User: The target is a helix-turn-helix domain-containing protein: MGKPESARAPQEAGGDVAPGPTFLTVAEVASQMRVSKMTVYRLVHSGELEAVRVGRSFRVPEHAVTAFLGKSYFEAG

The starting design is a 77-residue minibinder: SRLRRRIARMLREARRLQAQVQDRKLKALMEPMIEDLEEDLREARTMRELRRLERMTDDAVEASREWVAEDKARAAQ

All structures and binding outcomes here are computational predictions, and none has been measured.

Hypothetically, would the binder edit K25A make binding worse or better?

Reply: Neither, by prediction. Position 25, in the binder's helix 2, makes no steady contact with the target as lysine or alanine, so there seems little to lose or gain. The starting design remains the running best.

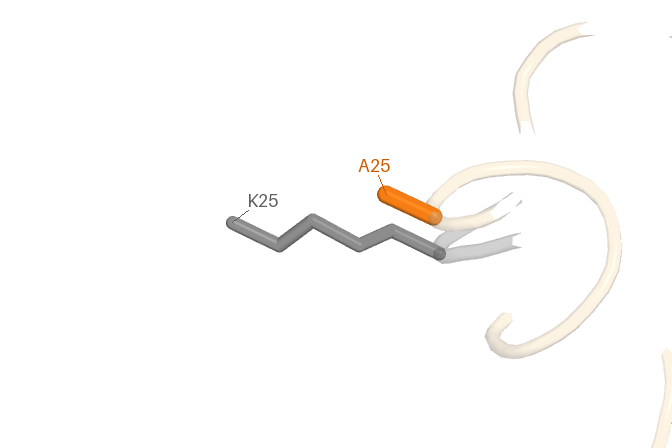
K25A is shown with the old side chain gray and the new one orange; target residues, blue in these close-ups, are too distant to appear here. Only one of the repeated predictions is pictured each time, with dashes for its possible hydrogen bonds; the discussion ignores those that don't recur across predictions.

User: Would the A60D mutant bind more weakly than the running best, or more strongly?

Reply: Far more weakly, the prediction says. A60, in helix 3, rests against target M38, and with aspartate no reliable binding arrangement emerges. A larger, charged group probably fits poorly against that nonpolar methionine. The edit is dropped.

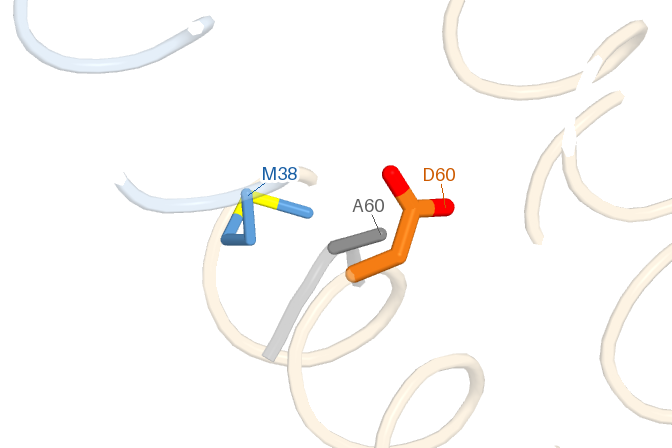
A60D is shown beside target M38.

User: Tell me whether D36L/D59M gains or loses predicted affinity.

Reply: It loses a great deal of predicted affinity and is discarded. Binder D36 forms a salt bridge with target K37 and a hydrogen bond to target Y41, while binder D59 lies against target M38 and pairs with target R42. The mutant cannot be placed confidently. Leaving two positive charges without these partners is a plausible cause, though neither edit is isolated.

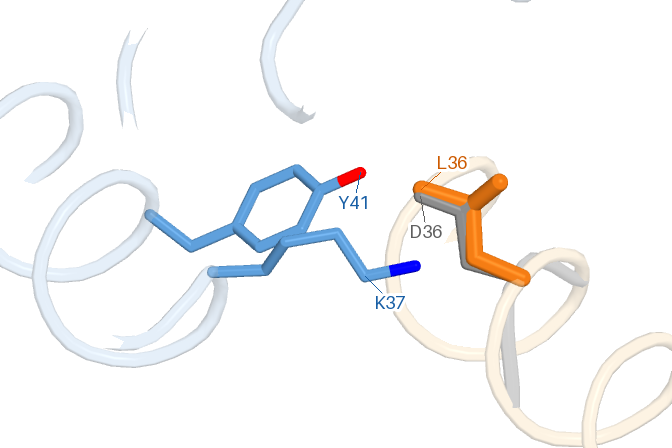
D36L is laid onto the earlier design's pose, beside target K37 and Y41.

User: Would you expect A60G to loosen the binder's hold?

Reply: No, it is predicted to tighten it. Glycine only grazes target M38, where alanine was in close contact, but contacts appear elsewhere: binder L37 meets M38, binder D36 settles against target K37, and binder P32 gains a backbone hydrogen bond to target Y41. Removing the methyl group may let the helices seat more closely. A60G becomes the running best.

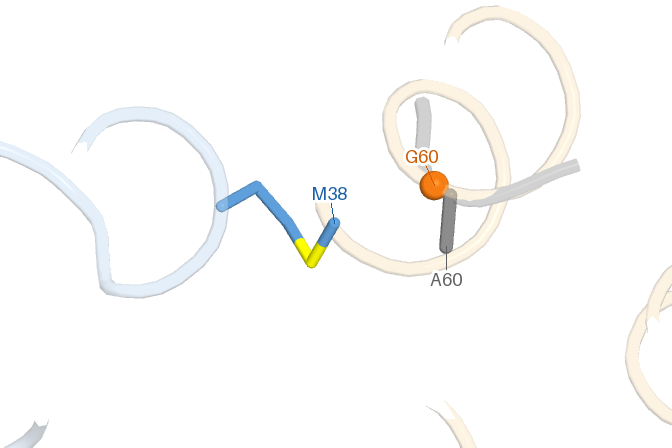
A60G is shown beside target M38.

User: Would adding M33I/A63Y make predicted binding worse or better?

Reply: Far worse, with no convincing complex predicted. Binder M33 nestles against target M38 and Y41, and binder A63 just brushes target R42. Branched isoleucine may fit less well than flexible methionine, or tyrosine may crowd the interface. Neither edit is kept.

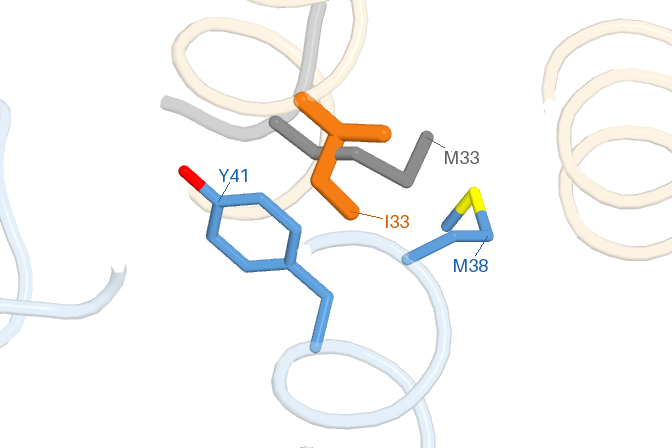
M33I is shown with target M38 and Y41.

User: Would E62R/E70I bind more weakly than the running best, or more strongly?

Reply: Much more weakly in the prediction, so both are dropped. Binder position 62 only skims target R42 either way. Isoleucine at 70 gives up glutamate's hydrogen bond to target H45, and binder D36 loses its packing against target K37. Removing two acids and adding an arginine could also be unfavorable near this positively charged site.

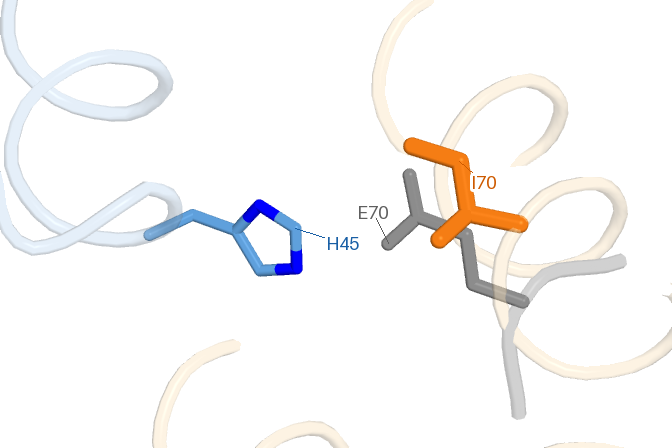
E70I is shown beside target H45.

User: Does D36Y gain or lose affinity?

Reply: It loses heavily in computed affinity and is set aside. Binder D36 lies against target K37, pairs with its charge and hydrogen-bonds to target Y41; the mutant has no dependable pose. Tyrosine cannot supply the salt bridge, and its ring may be hard to accommodate.

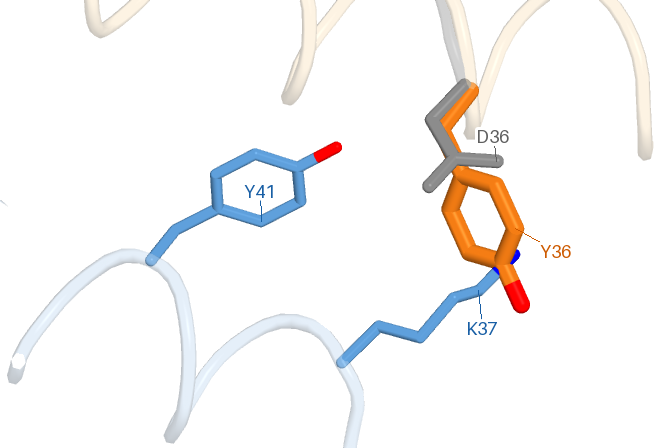
D36Y is laid onto the earlier design's pose, with target K37 and Y41.

User: With A60G in place, would you expect K25A to loosen the hold?

Reply: No, the modelled hold is about the same. Again, neither side chain engages the target consistently. The running best still carries only A60G.

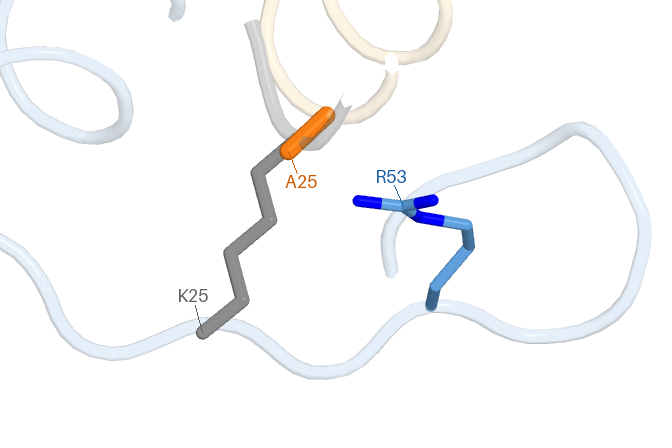
K25A is shown with target R53.

User: Hypothetically, would L37W/W67Y make binding worse or better?

Reply: Far worse, as predicted here, and the pair is dropped. Binder L37 contacts target M38, while binder W67 spans target Y41, R42 and H45, hydrogen-bonding to the histidine. The mutant has no trustworthy placement. Tryptophan may be too bulky at 37, or tyrosine may cover too little surface at 67.

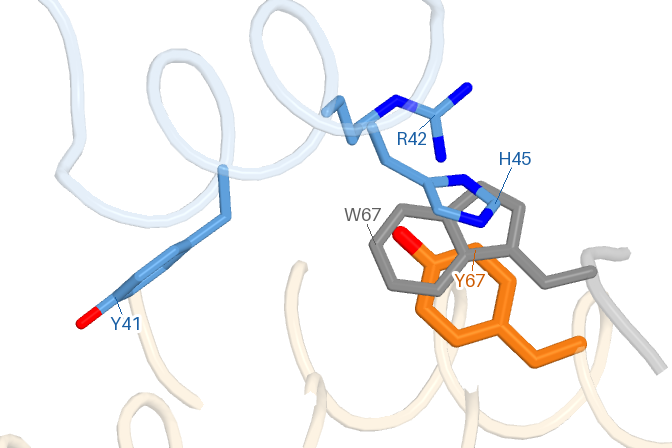
W67Y is shown with target Y41, R42 and H45.

User: Would E62W/A63Q be a weaker binder than the running best, or a stronger one?

Reply: Weaker, by prediction. Binder W62 hardly reaches target R42, like the glutamate before it. Binder Q63 gains packing and a hydrogen bond with R42, and binder L26 meets target H45. However, binder E66 loses its salt bridge to R42, and binder W67 its hydrogen bond to H45. The gains apparently fail to repay the losses, and neither edit stays.

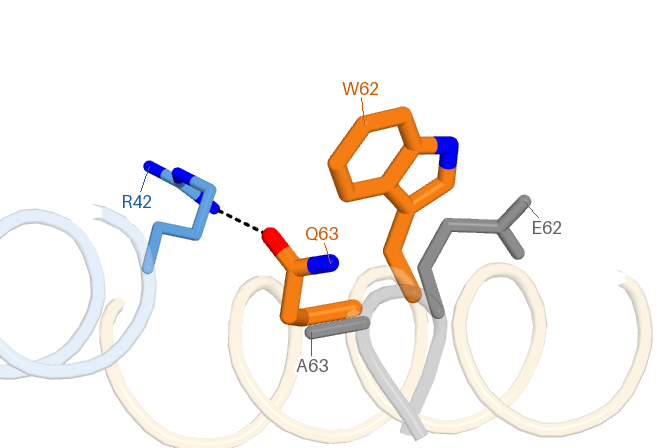
A63Q and E62W are shown beside target R42.

User: Tell me whether G60V gains or loses affinity.

Reply: Its predicted affinity falls sharply. Glycine makes only glancing contact with target M38, and valine yields no credible complex. With glycine ahead of alanine, and aspartate and valine both faring badly, this spot appears to have little room for a side chain. G60 stays.

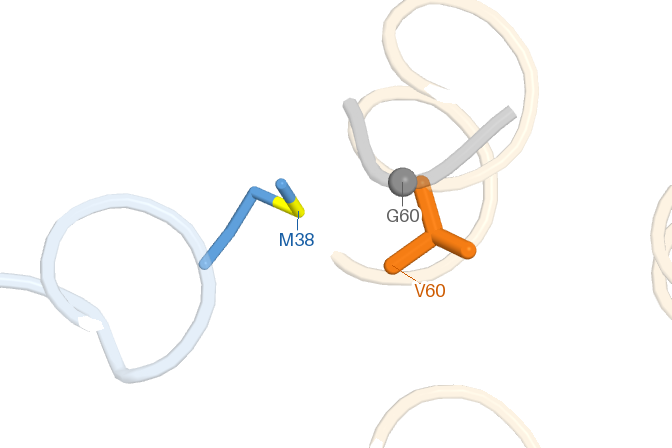
G60V is shown beside target M38.

User: Would you expect P32L/D36Y to loosen the hold?

Reply: Yes, the predicted hold loosens, so the pair is discarded. Binder L32 contacts target Y41 and F58 but lacks proline's backbone hydrogen bond, and binder Y36 only grazes target K37 and Y41. Binder L26 gains contact with target H45, and binder A28 with target R53 and F58. Meanwhile, target K37 loses binder D40 and M56 as partners, and target M38 loses binder L37. The setback is smaller than with D36Y alone, suggesting that P32L partly compensates.

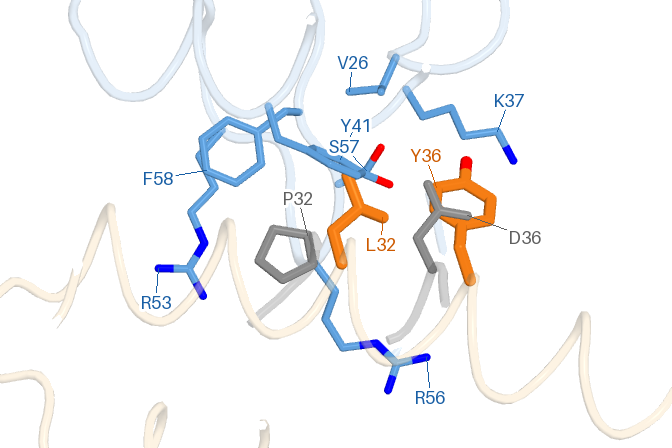
P32L and D36Y are shown with target residues including K37, Y41 and F58.

User: Would A63G make modelled binding worse or better?

Reply: Modelled binding is worse, so A63 stays. Either residue scarcely meets target R42. Binder L26 gains contact with target H45, but binder W67 loses its hydrogen bond there, and binder D36 its packing against target K37. Glycine may destabilize helix 3 here without relieving any crowding.

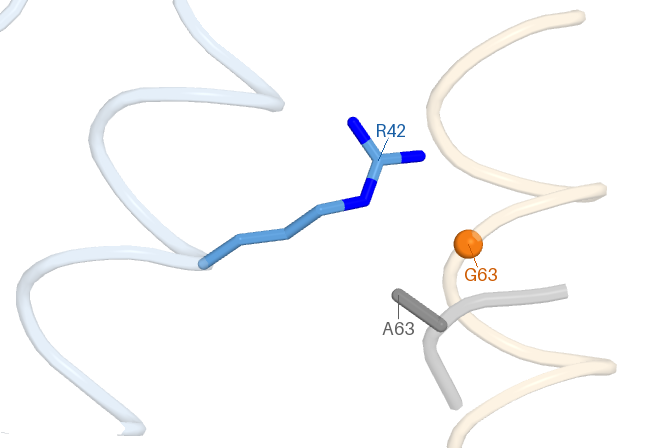
A63G is shown beside target R42.

User: Would M33L/D59W bind more weakly than the running best, or more strongly?

Reply: Far more weakly by prediction, with no reliable pose. Binder M33 sits against target M38 and Y41. Binder D59 touches M38 too, and holds target R42 through a salt bridge and a backbone hydrogen bond. Tryptophan removes that charge and adds bulk, though leucine's different shape could also matter. Both are dropped.

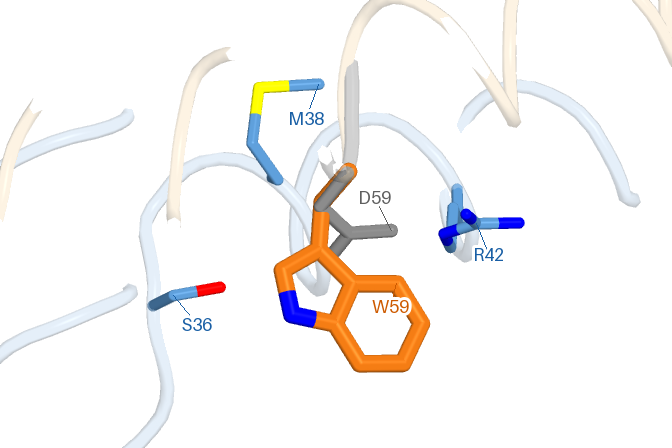
D59W is laid onto the earlier design's pose, with target S36, M38 and R42.

User: Does K25A/P32A gain or lose affinity?

Reply: It gains a great deal of predicted affinity. Binder A32 keeps the contact with target F58, though the backbone hydrogen bond to target Y41 goes. Binder L29 and D36 now press against Y41, and binder A28 against target R53, while binder L37 leaves target M38. Since K25A alone is neutral, P32A probably drives the gain: proline disrupts helices, whereas alanine favors them and may let helix 2 lie better along the target. The running best is now K25A/P32A/A60G.

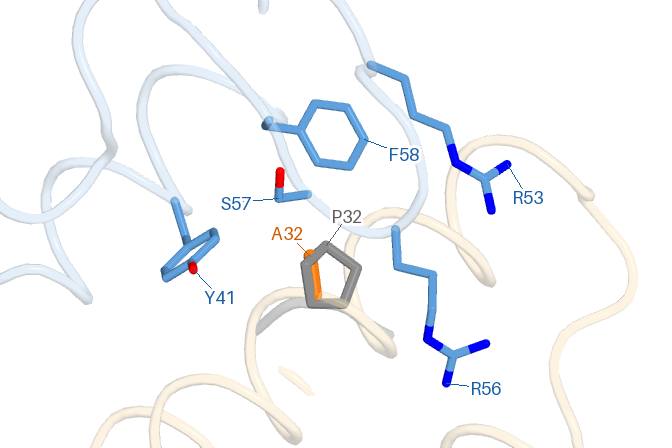
P32A is shown with target Y41, R53, R56, S57 and F58.

User: Would you expect E35Q/E66K to loosen the hold?

Reply: No, the computed hold is roughly unchanged. Binder Q35 rests against target R56 without the former salt bridge, binder K66 gives up the pairing with target R42, and binder L37 regains target M38. These two bridges seem dispensable, perhaps because water competes for the charges. The edits are not carried forward.

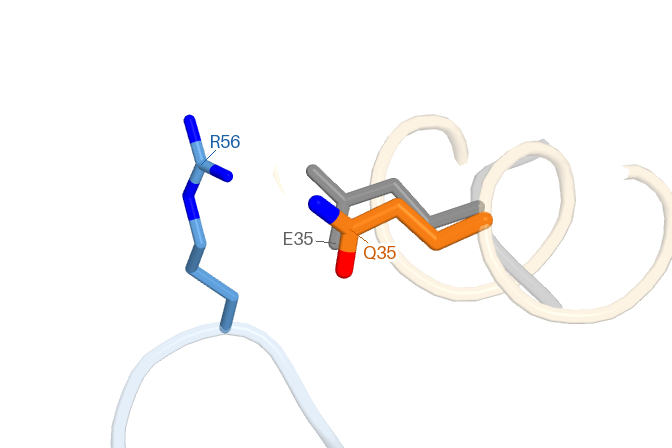
E35Q is shown beside target R56.

User: Hypothetically, would A32Y/W67Y make binding worse or better?

Reply: Far worse in the prediction. Binder Y32 keeps target F58, adds contacts with target R53 and R56, and hydrogen-bonds to R53, while binder L37 regains target M38. Yet binder Y67 retains only packing with target H45, losing tryptophan's hydrogen bond and its reach to target Y41 and R42. Binder A28 and D36 also lose their packing against R53 and Y41, respectively. Losing the broad tryptophan ring is a plausible cause, but either edit could contribute. Neither is kept.

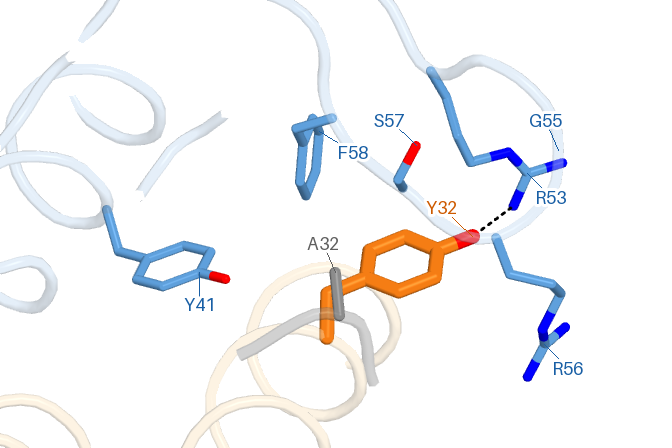
A32Y is shown with target residues including R53, R56 and F58.

User: Would A25S bind more weakly than the running best, or more strongly?

Reply: Probably neither; the predictions are roughly equal. Serine, like alanine, finds no lasting partner on the target, and A25 stays.

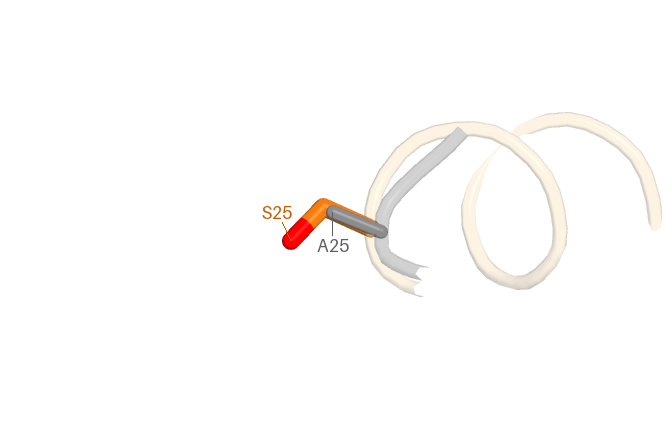
A25S is shown with no target residue near enough to draw.

User: Which design is best overall?

Reply: K25A/P32A/A60G, which is predicted to bind far better than the starting design.

Its sequence is: SRLRRRIARMLREARRLQAQVQDRALKALMEAMIEDLEEDLREARTMRELRRLERMTDDGVEASREWVAEDKARAAQ

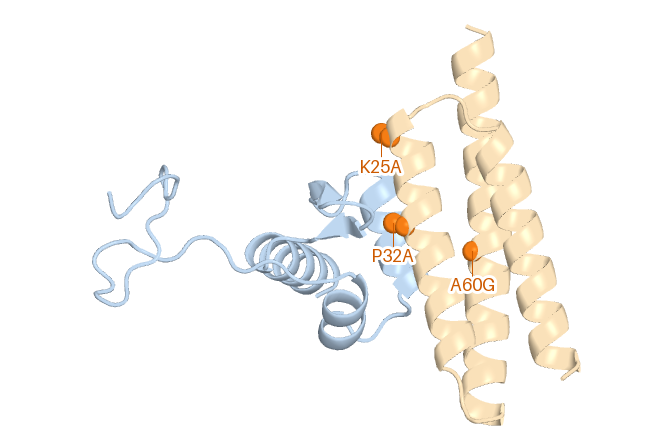
The whole final complex is shown with the target pale blue, the binder pale orange and the side chains that differ from the start as orange spheres.

User: What does this target want from a binder?

Reply: The predictions favor two helices presenting a nonpolar patch bordered by acids. On helix 2, binder L29 covers target Y41, V44, H45 and F58, and binder M33 covers target M38 and Y41. On helix 3, binder M56 meets target K37 and M38, and the large ring of binder W67 spans target Y41, R42 and H45.

Among the binder's acids, D36 and D40 pair with target K37, D59 and E66 with target R42, and E31 and E35 with target R56, while E70 hydrogen-bonds to target H45. The case for keeping D36 is clearest, whereas E35 and E66 appear replaceable.

The predictions also favor small binder residues at close approaches: glycine at 60, alanine at 63, and alanine over proline at 32. Position 25 tolerates lysine, alanine or serine. They disfavor bulk or charge at 60 and loss of the aspartate at 36. Replacing binder M33, D59, W67 or E70 also looks risky, although that evidence comes only from paired edits.